Student: The target is a SnoaL-like domain-containing protein.

Target sequence: MSPTPINTVRTYLAHLHASHTEGLIACFEDDGVVHSPFLGTMRASDFFQKLAQASSGSVITVLDLFASAQPSQNGSVRVAAYFRYDWTLNDGREVTFTCVDVFTFDAGSTRIRDMNIVYDTHPLREEVGDKYARD

Starting minibinder: SMYDDQLEMLEEFKERAEKAGAEKIVELIEFFMEAAERAKRNRPNLSDDQEEIIAAEFMMFAQMLTFLLERAERRAQQ

Computed backbone of the complex, before any changes:
């Protein structure tokens, strides 16, 4: 398998499914970052270490991967990962989130410079109600 | 405010985590509480769209905490 941005993202998703925190961090540049709307911008190492315990109970289903049609003018590349998280709660309820993570790579690099997290908010509103969007 | 609602929910989760002896989950909840407090302080600089996205991501974290707490509570009962 050739080292390419899209293959780094495949590796990232495999580590996410396996709850392999050190593998997740290794996919990023040493100073790589994650952009979380709620948590803010964090070093990827800090983000994944804080959330390390959370992924061990989820199932990750990769729906598709997309690469930018052309590098940007400065040579950077983006990959989008379209995937689904599933948790089964103790009472048998299933909780599902569909996500698109957008990964940016510096020119010539196969390690992630930043990850921008995009959520499909519609299922979350239906499951928990819309109370947080209206105050 | 929605941030006050978020903080209230997090306090309830924290009580559950403490009763279950789940120190790492308590630390994660406290980290989320700090994030909610920061967003609350930054509220004058946030658009309605930004607040909607923040609320949606918080709800994802709340579902994750629900899963973690149920698992921790089961372990505490063994």
């Amino acid at each position: 398998m050739s080292p390419t941005p899209i293959n780094t993202v495949r590796t990232y998703l495999a580590h996410l499914h396996a709850s392999h925190t050190e593998g997740l961090i290794a996919c990023f540049e040493d100073d790589g970052v994650v952009h979380s709307p709620f948590l803010g911008t964090m070093r990827a190492s800090d983000f994944f270490q804080k959330l390390a315990q959370a992924s061990s109970g989820s199932v990750i289903t990769v729906l598709d991967l997309f690469a930018s049609a052309q590098p940007s003018q400065n040579g950077s590349v983006r990959v989008a990962a379209y995937f689904r998280y599933d948790w089964t709660l103790n009472d048998g309820r299933e909780v599902t989130f569909t996500c698109v993570d957008v990964f940016t790579f510096d020119a010539g690099s196969t390690r992630i410079r930043d990850m921008n997290i995009v959520y499909d908010t519609h299922p979350l509103r239906e499951e928990v109600g819309d109370k947080y969007a209206r105050d | 405010s929605m941030y006050d609602d978020q903080l209230e929910m997090l306090e309830e989760f924290k009580e559950r985590a403490e009763k279950a002896g789940a120190e790492k989950i308590v630390e994660l909840i406290e980290f989320f509480m700090e994030a909610a407090e920061r967003a609350k302080r930054n509220r004058p600089n946030l658009s309605d769209d930004q607040e909607e996205i923040i609320a949606a991501e918080f709800m994802m974290f709340a579902q994750m905490l629900t899963f973690l707490l149920e698992r921790a509570e089961r372990r505490a009962q063994q």

All structures and binding effects here are computed predictions rather than measurements.

What does E52R+F67L do in the first round?

Tutor: The pair is predicted to be tolerated, with no real change, so the parent sequence stays. Binder E52 forms a salt bridge with target R125, whereas arginine puts like charges together and rests on target T121. Binder F67 lies against target G57 and W87, while leucine only grazes S56. Neither original contact appears essential.

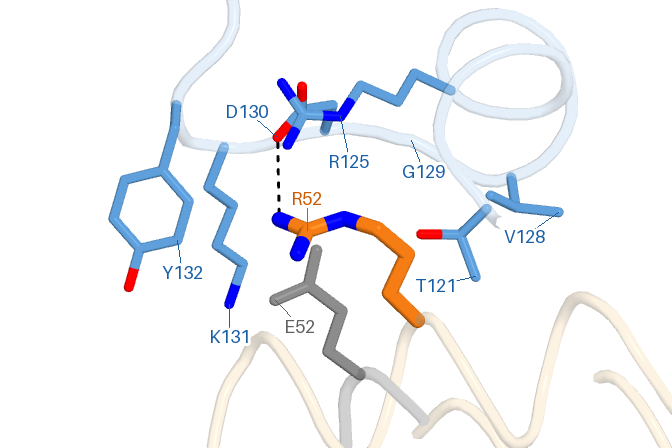
E52R is shown near target T121 and R125, with the old side chain gray, the new one orange and target residues blue. Dashes in these pictures mark polar contacts in a single prediction; the discussion ignores those that don't recur across predictions.

Student: What about E70D?

Tutor: It is predicted to be tolerated, but is not kept. Glutamate rests against target N90, and the shorter aspartate hydrogen-bonds to that same loop residue, plausibly an even trade.

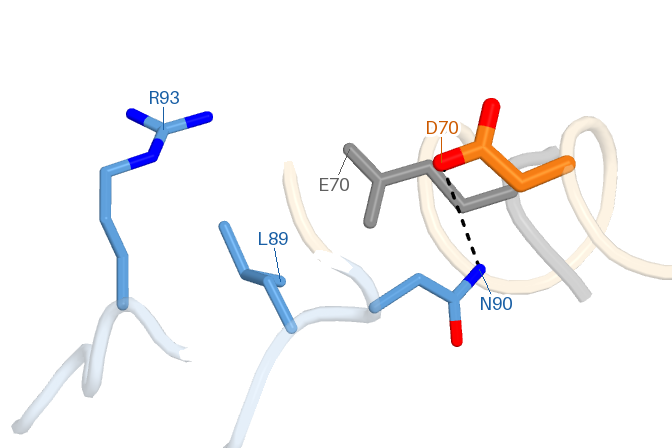
E70D is shown with target L89, N90 and R93.

Student: And I25N+R38F, in the second helix?

Tutor: These too should be tolerated, leaving the parent sequence unchanged. Asparagine turns a faint contact with target Q53 into a hydrogen bond. Binder R38 only brushes target L39, and phenylalanine finds no lasting partner, so little seems at stake.

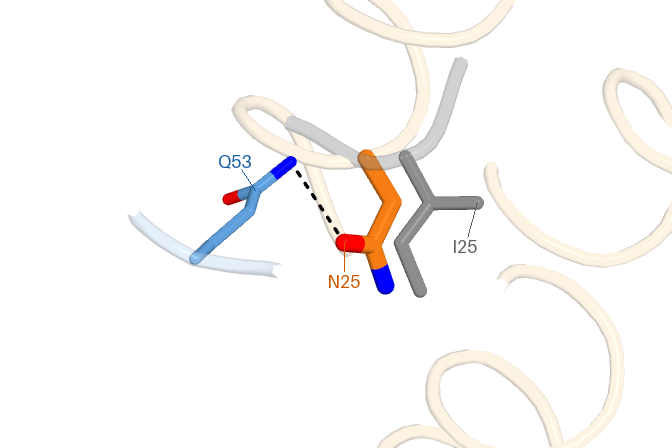
I25N is shown beside target Q53.

Student: How does F61G+R74I fare?

Tutor: It is predicted to be severely damaging and is dropped. Binder F61 covers a hydrophobic patch of target F38, L39 and L51, which glycine cannot reach. Isoleucine gives up binder R74's hydrogen bond to target N90, and binder E57 loses its packing against target S36 and P37. Removing the ring is a likely cause, though the substitutions are not separated.

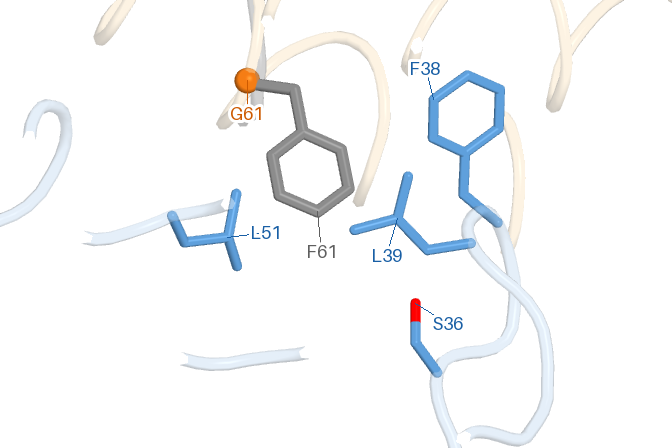
F61G is shown with target S36, F38, L39 and L51.

Student: What happens with Q63A?

Tutor: This substitution is predicted to be advantageous and enters the parent sequence. Alanine keeps glutamine's contacts with target strand residues V95 and F97. Binder M59 gains target F97, and binder A56 shifts from target T121 to Y119. A small nonpolar side chain may let the third helix settle better against this hydrophobic surface.

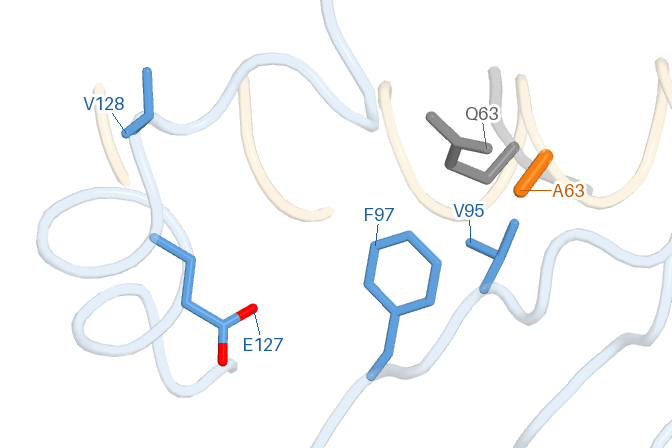
Q63A is shown with target V95 and F97.

Student: And Q6V+I53A?

Tutor: The prediction is advantageous, and both carry forward. Binder Q6 touches target F38 in the parent sequence, but valine has no stable contact. Alanine retains isoleucine's contact with target P37, while binder A35 gains target F38. Less bulk may ease the fit around this loop, but neither substitution can take sole credit.

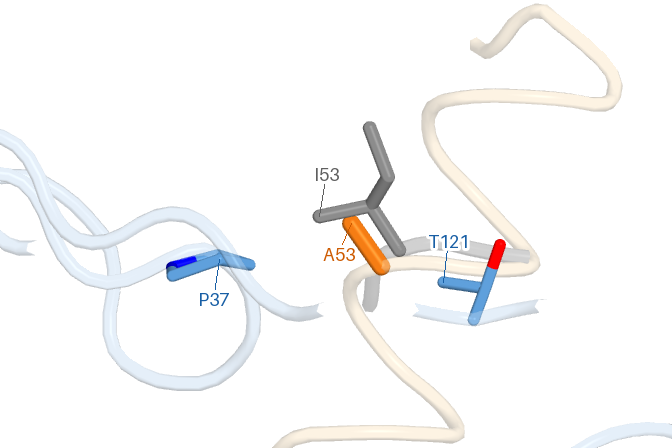
I53A is shown with target P37 and T121.

Student: What does M2T do, near the binder's amino terminus?

Tutor: It is predicted to be damaging, so methionine stays. Neither side chain holds a contact with the target. Elsewhere, binder A35 loses target F38 and L39, binder Y3 and V6 meet F38, and binder R43 hydrogen-bonds to the backbone of target P37. That suggests an indirect shift in fit, with no clear local explanation.

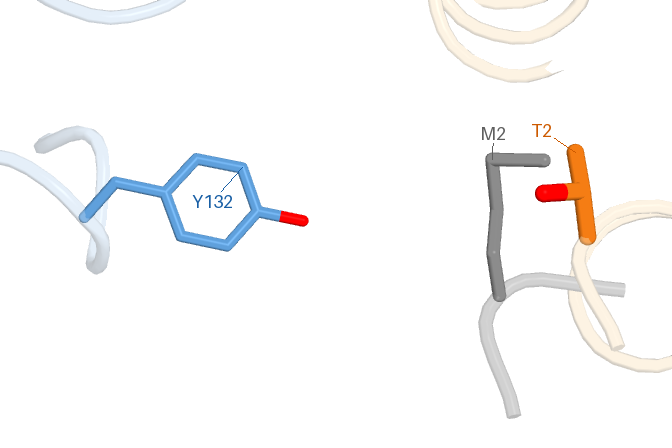
M2T is shown with target Y132.

Student: How about F32W+F61E?

Tutor: This pair is predicted to be heavily damaging and is discarded. Both binder phenylalanines sit against target F38, L39 and L51. The variant cannot be placed reliably, so its contacts are unknown. Burying a charge in that patch is probably costly, and tryptophan may crowd it.

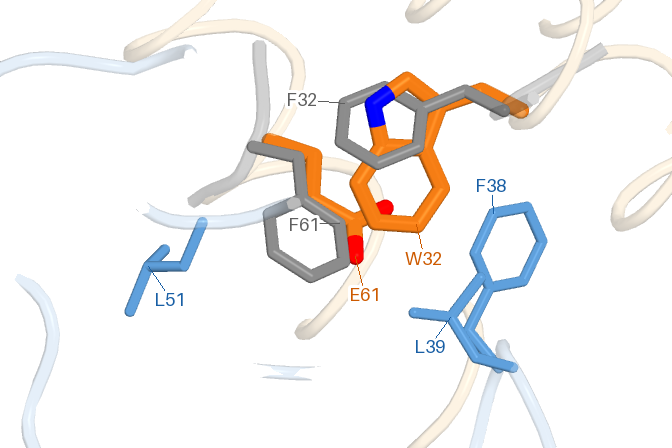
F32W+F61E is shown with target F38, L39 and L51.

Student: What comes of F58Y+M60G?

Tutor: A strongly damaging effect is predicted, and neither is kept. Tyrosine preserves phenylalanine's contact with target F38. Binder M60, however, spans target W87, F97 and Y119, whereas glycine scarcely reaches F97. Glycine probably leaves a hollow and loosens the helix, and new contacts from binder F67 and E70 to target L89 do not compensate.

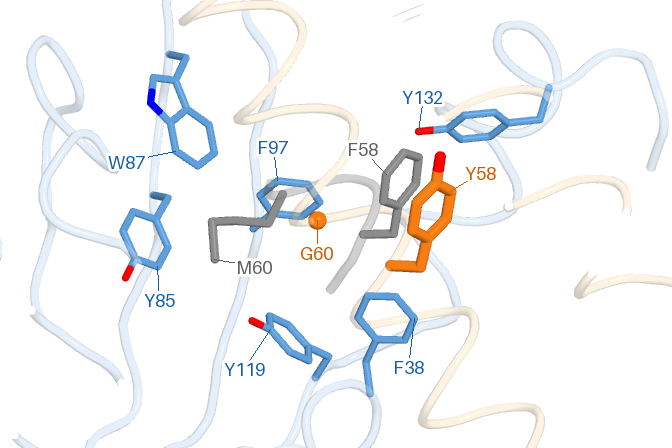
F58Y+M60G is shown with target F38, W87, F97 and Y119.

Student: And F13R, in the first helix?

Tutor: Arginine is predicted to be tolerated, without a gain, so the parent sequence stands. Neither residue engages the target consistently, which may be why such different chemistry matters so little.

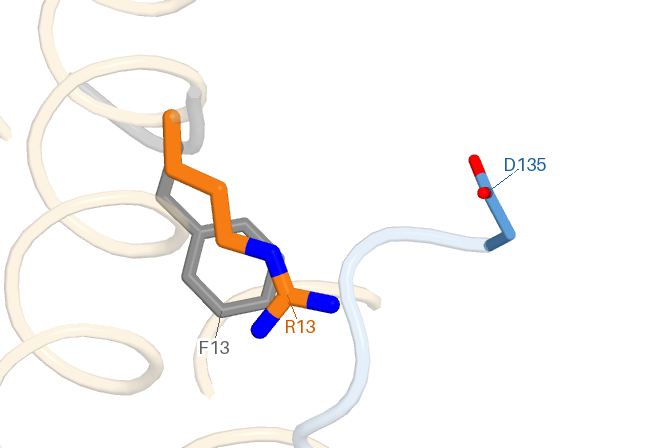
F13R is shown with target D135.

Student: What about E57I?

Tutor: It is predicted to be severely damaging, and glutamate remains. Binder E57 hydrogen-bonds to target S36, Y119 and the backbone of F38, while also lying against P37. The variant has no dependable modelled placement. Isoleucine's side chain cannot make those bonds, suggesting that this polar network anchors the binder.

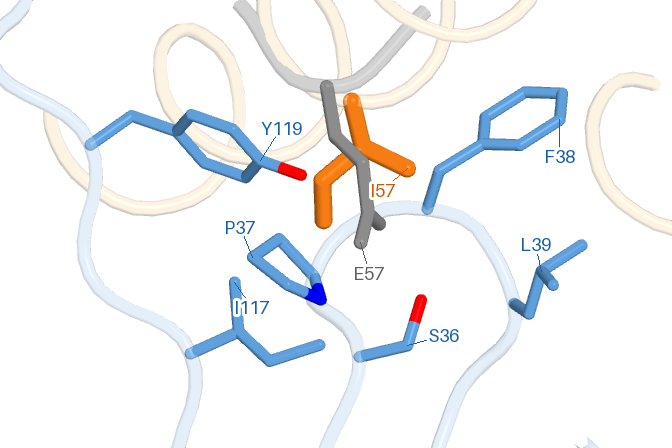
E57I, laid onto the earlier design's pose, is shown with target S36, P37, F38 and Y119.

Student: How does K24N compare?

Tutor: It comes out level, predicted to be tolerated but not adopted. A backbone hydrogen bond between binder K24 and target Q53 gives way to simple packing on Q53, so lysine's length and charge seem dispensable.

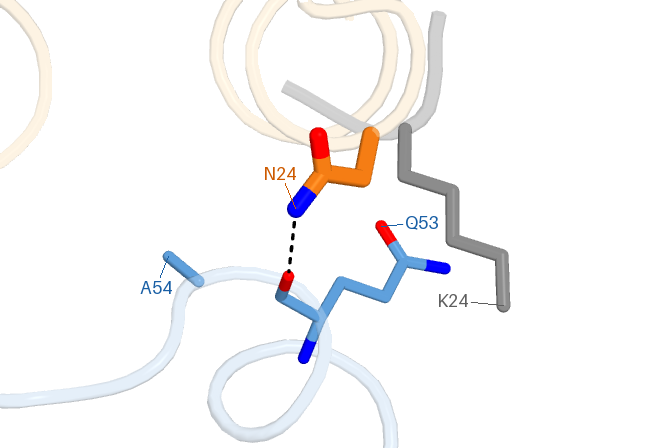
K24N is shown with target Q53 and A54.

Student: What does M2A do?

Tutor: Alanine is predicted to be strongly damaging and is set aside. Like methionine, it has no persistent target contact. As with threonine, binder A35 loses target F38 and L39 while binder Y3 and V6 move onto F38, and here Y3 also bonds to its backbone. Methionine may help position the binder's own helices, but the contacts do not explain so large an effect.

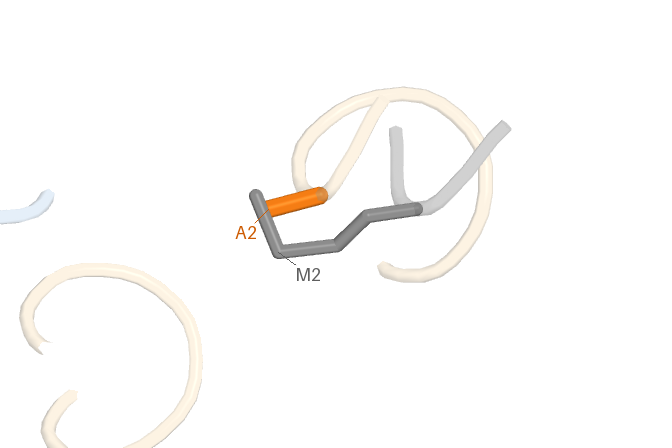
M2A is shown with the old binder laid onto the new pose and no target residue near enough to draw.

Student: And A56P+F61H?

Tutor: Together they are predicted to be highly damaging, so the parent sequence holds. Proline trades alanine's contact with target Y119 for T121 and L124. Histidine keeps target F38 but loses L39 and L51. Binder E57 also loses its bond to target Y119 and its packing on S36 and P37. Proline may distort the helix, histidine may be too polar, or both.

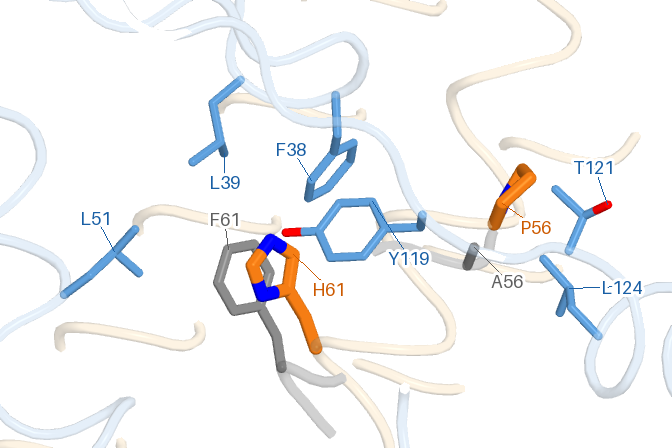
A56P+F61H is shown with target F38, L39, L51, Y119, T121 and L124.

Student: What happens with E52A+M59R?

Tutor: The pair is predicted to be tolerated, making little difference, and is not carried forward. Alanine gives up the salt bridge to target R125 and touches T121, again suggesting that the bridge is optional. Arginine keeps methionine's contact with target F97 and adds L124, perhaps through its long hydrocarbon stem.

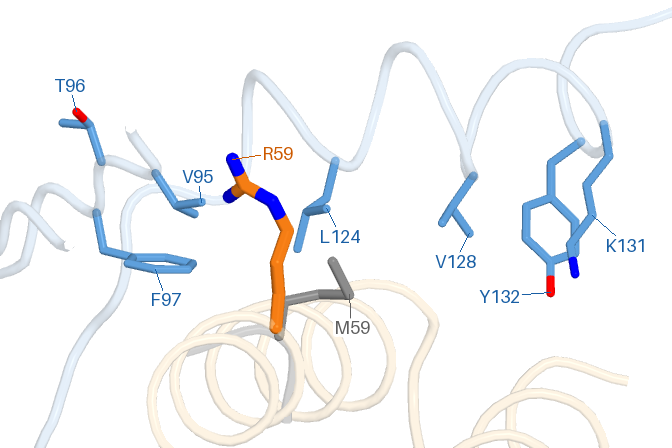
M59R is shown with target F97, L124, V128 and Y132.

Student: How does L68S fare?

Tutor: Serine is predicted to be advantageous and joins the parent sequence. Leucine rests on target A54, while serine keeps that contact, adds target S55 and hydrogen-bonds to its backbone. Binder E27 also gains a hydrogen bond to target Q53. A small hydroxyl group probably suits this loop's polar backbone better than a bulky hydrophobic one.

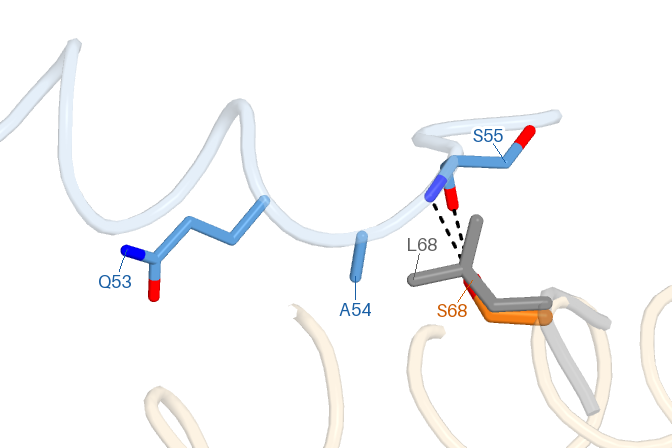
L68S is shown with target Q53, A54 and S55.

Student: Which design is best overall?

Tutor: The one carrying Q6V+I53A+Q63A+L68S. It is predicted to bind far better than the start, with a confidently modelled interface.

Final sequence: SMYDDVLEMLEEFKERAEKAGAEKIVELIEFFMEAAERAKRNRPNLSDDQEEAIAAEFMMFAAMLTFSLERAERRAQQ

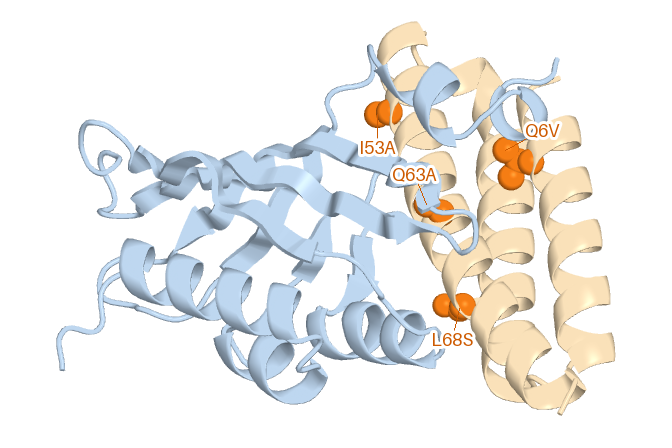
The final complex is shown with the target pale blue, the binder pale orange and side chains that differ from the start as orange spheres.

Student: What does this target want from a binder?

Tutor: The predictions favor a polar anchor surrounded by hydrophobic packing. Binder E57 supplies the hydrogen bonds to target S36, Y119 and the F38 backbone. Binder F32 and F61 cover target F38, L39 and L51, and binder M60 reaches the aromatic surface around target W87 and F97, although the evidence for these hydrophobic positions comes from paired substitutions.

Around that core, they favor small binder residues: alanine at 63, serine at 68, and alanine at 53 together with valine at 6. Binder positions 13, 24, 52 and 70 appear more forgiving. They argue against a nonpolar residue at 57, glycine or proline in the middle of the third helix, a polar or charged replacement for F61, and shortening M2, even though it makes no lasting contact with the target.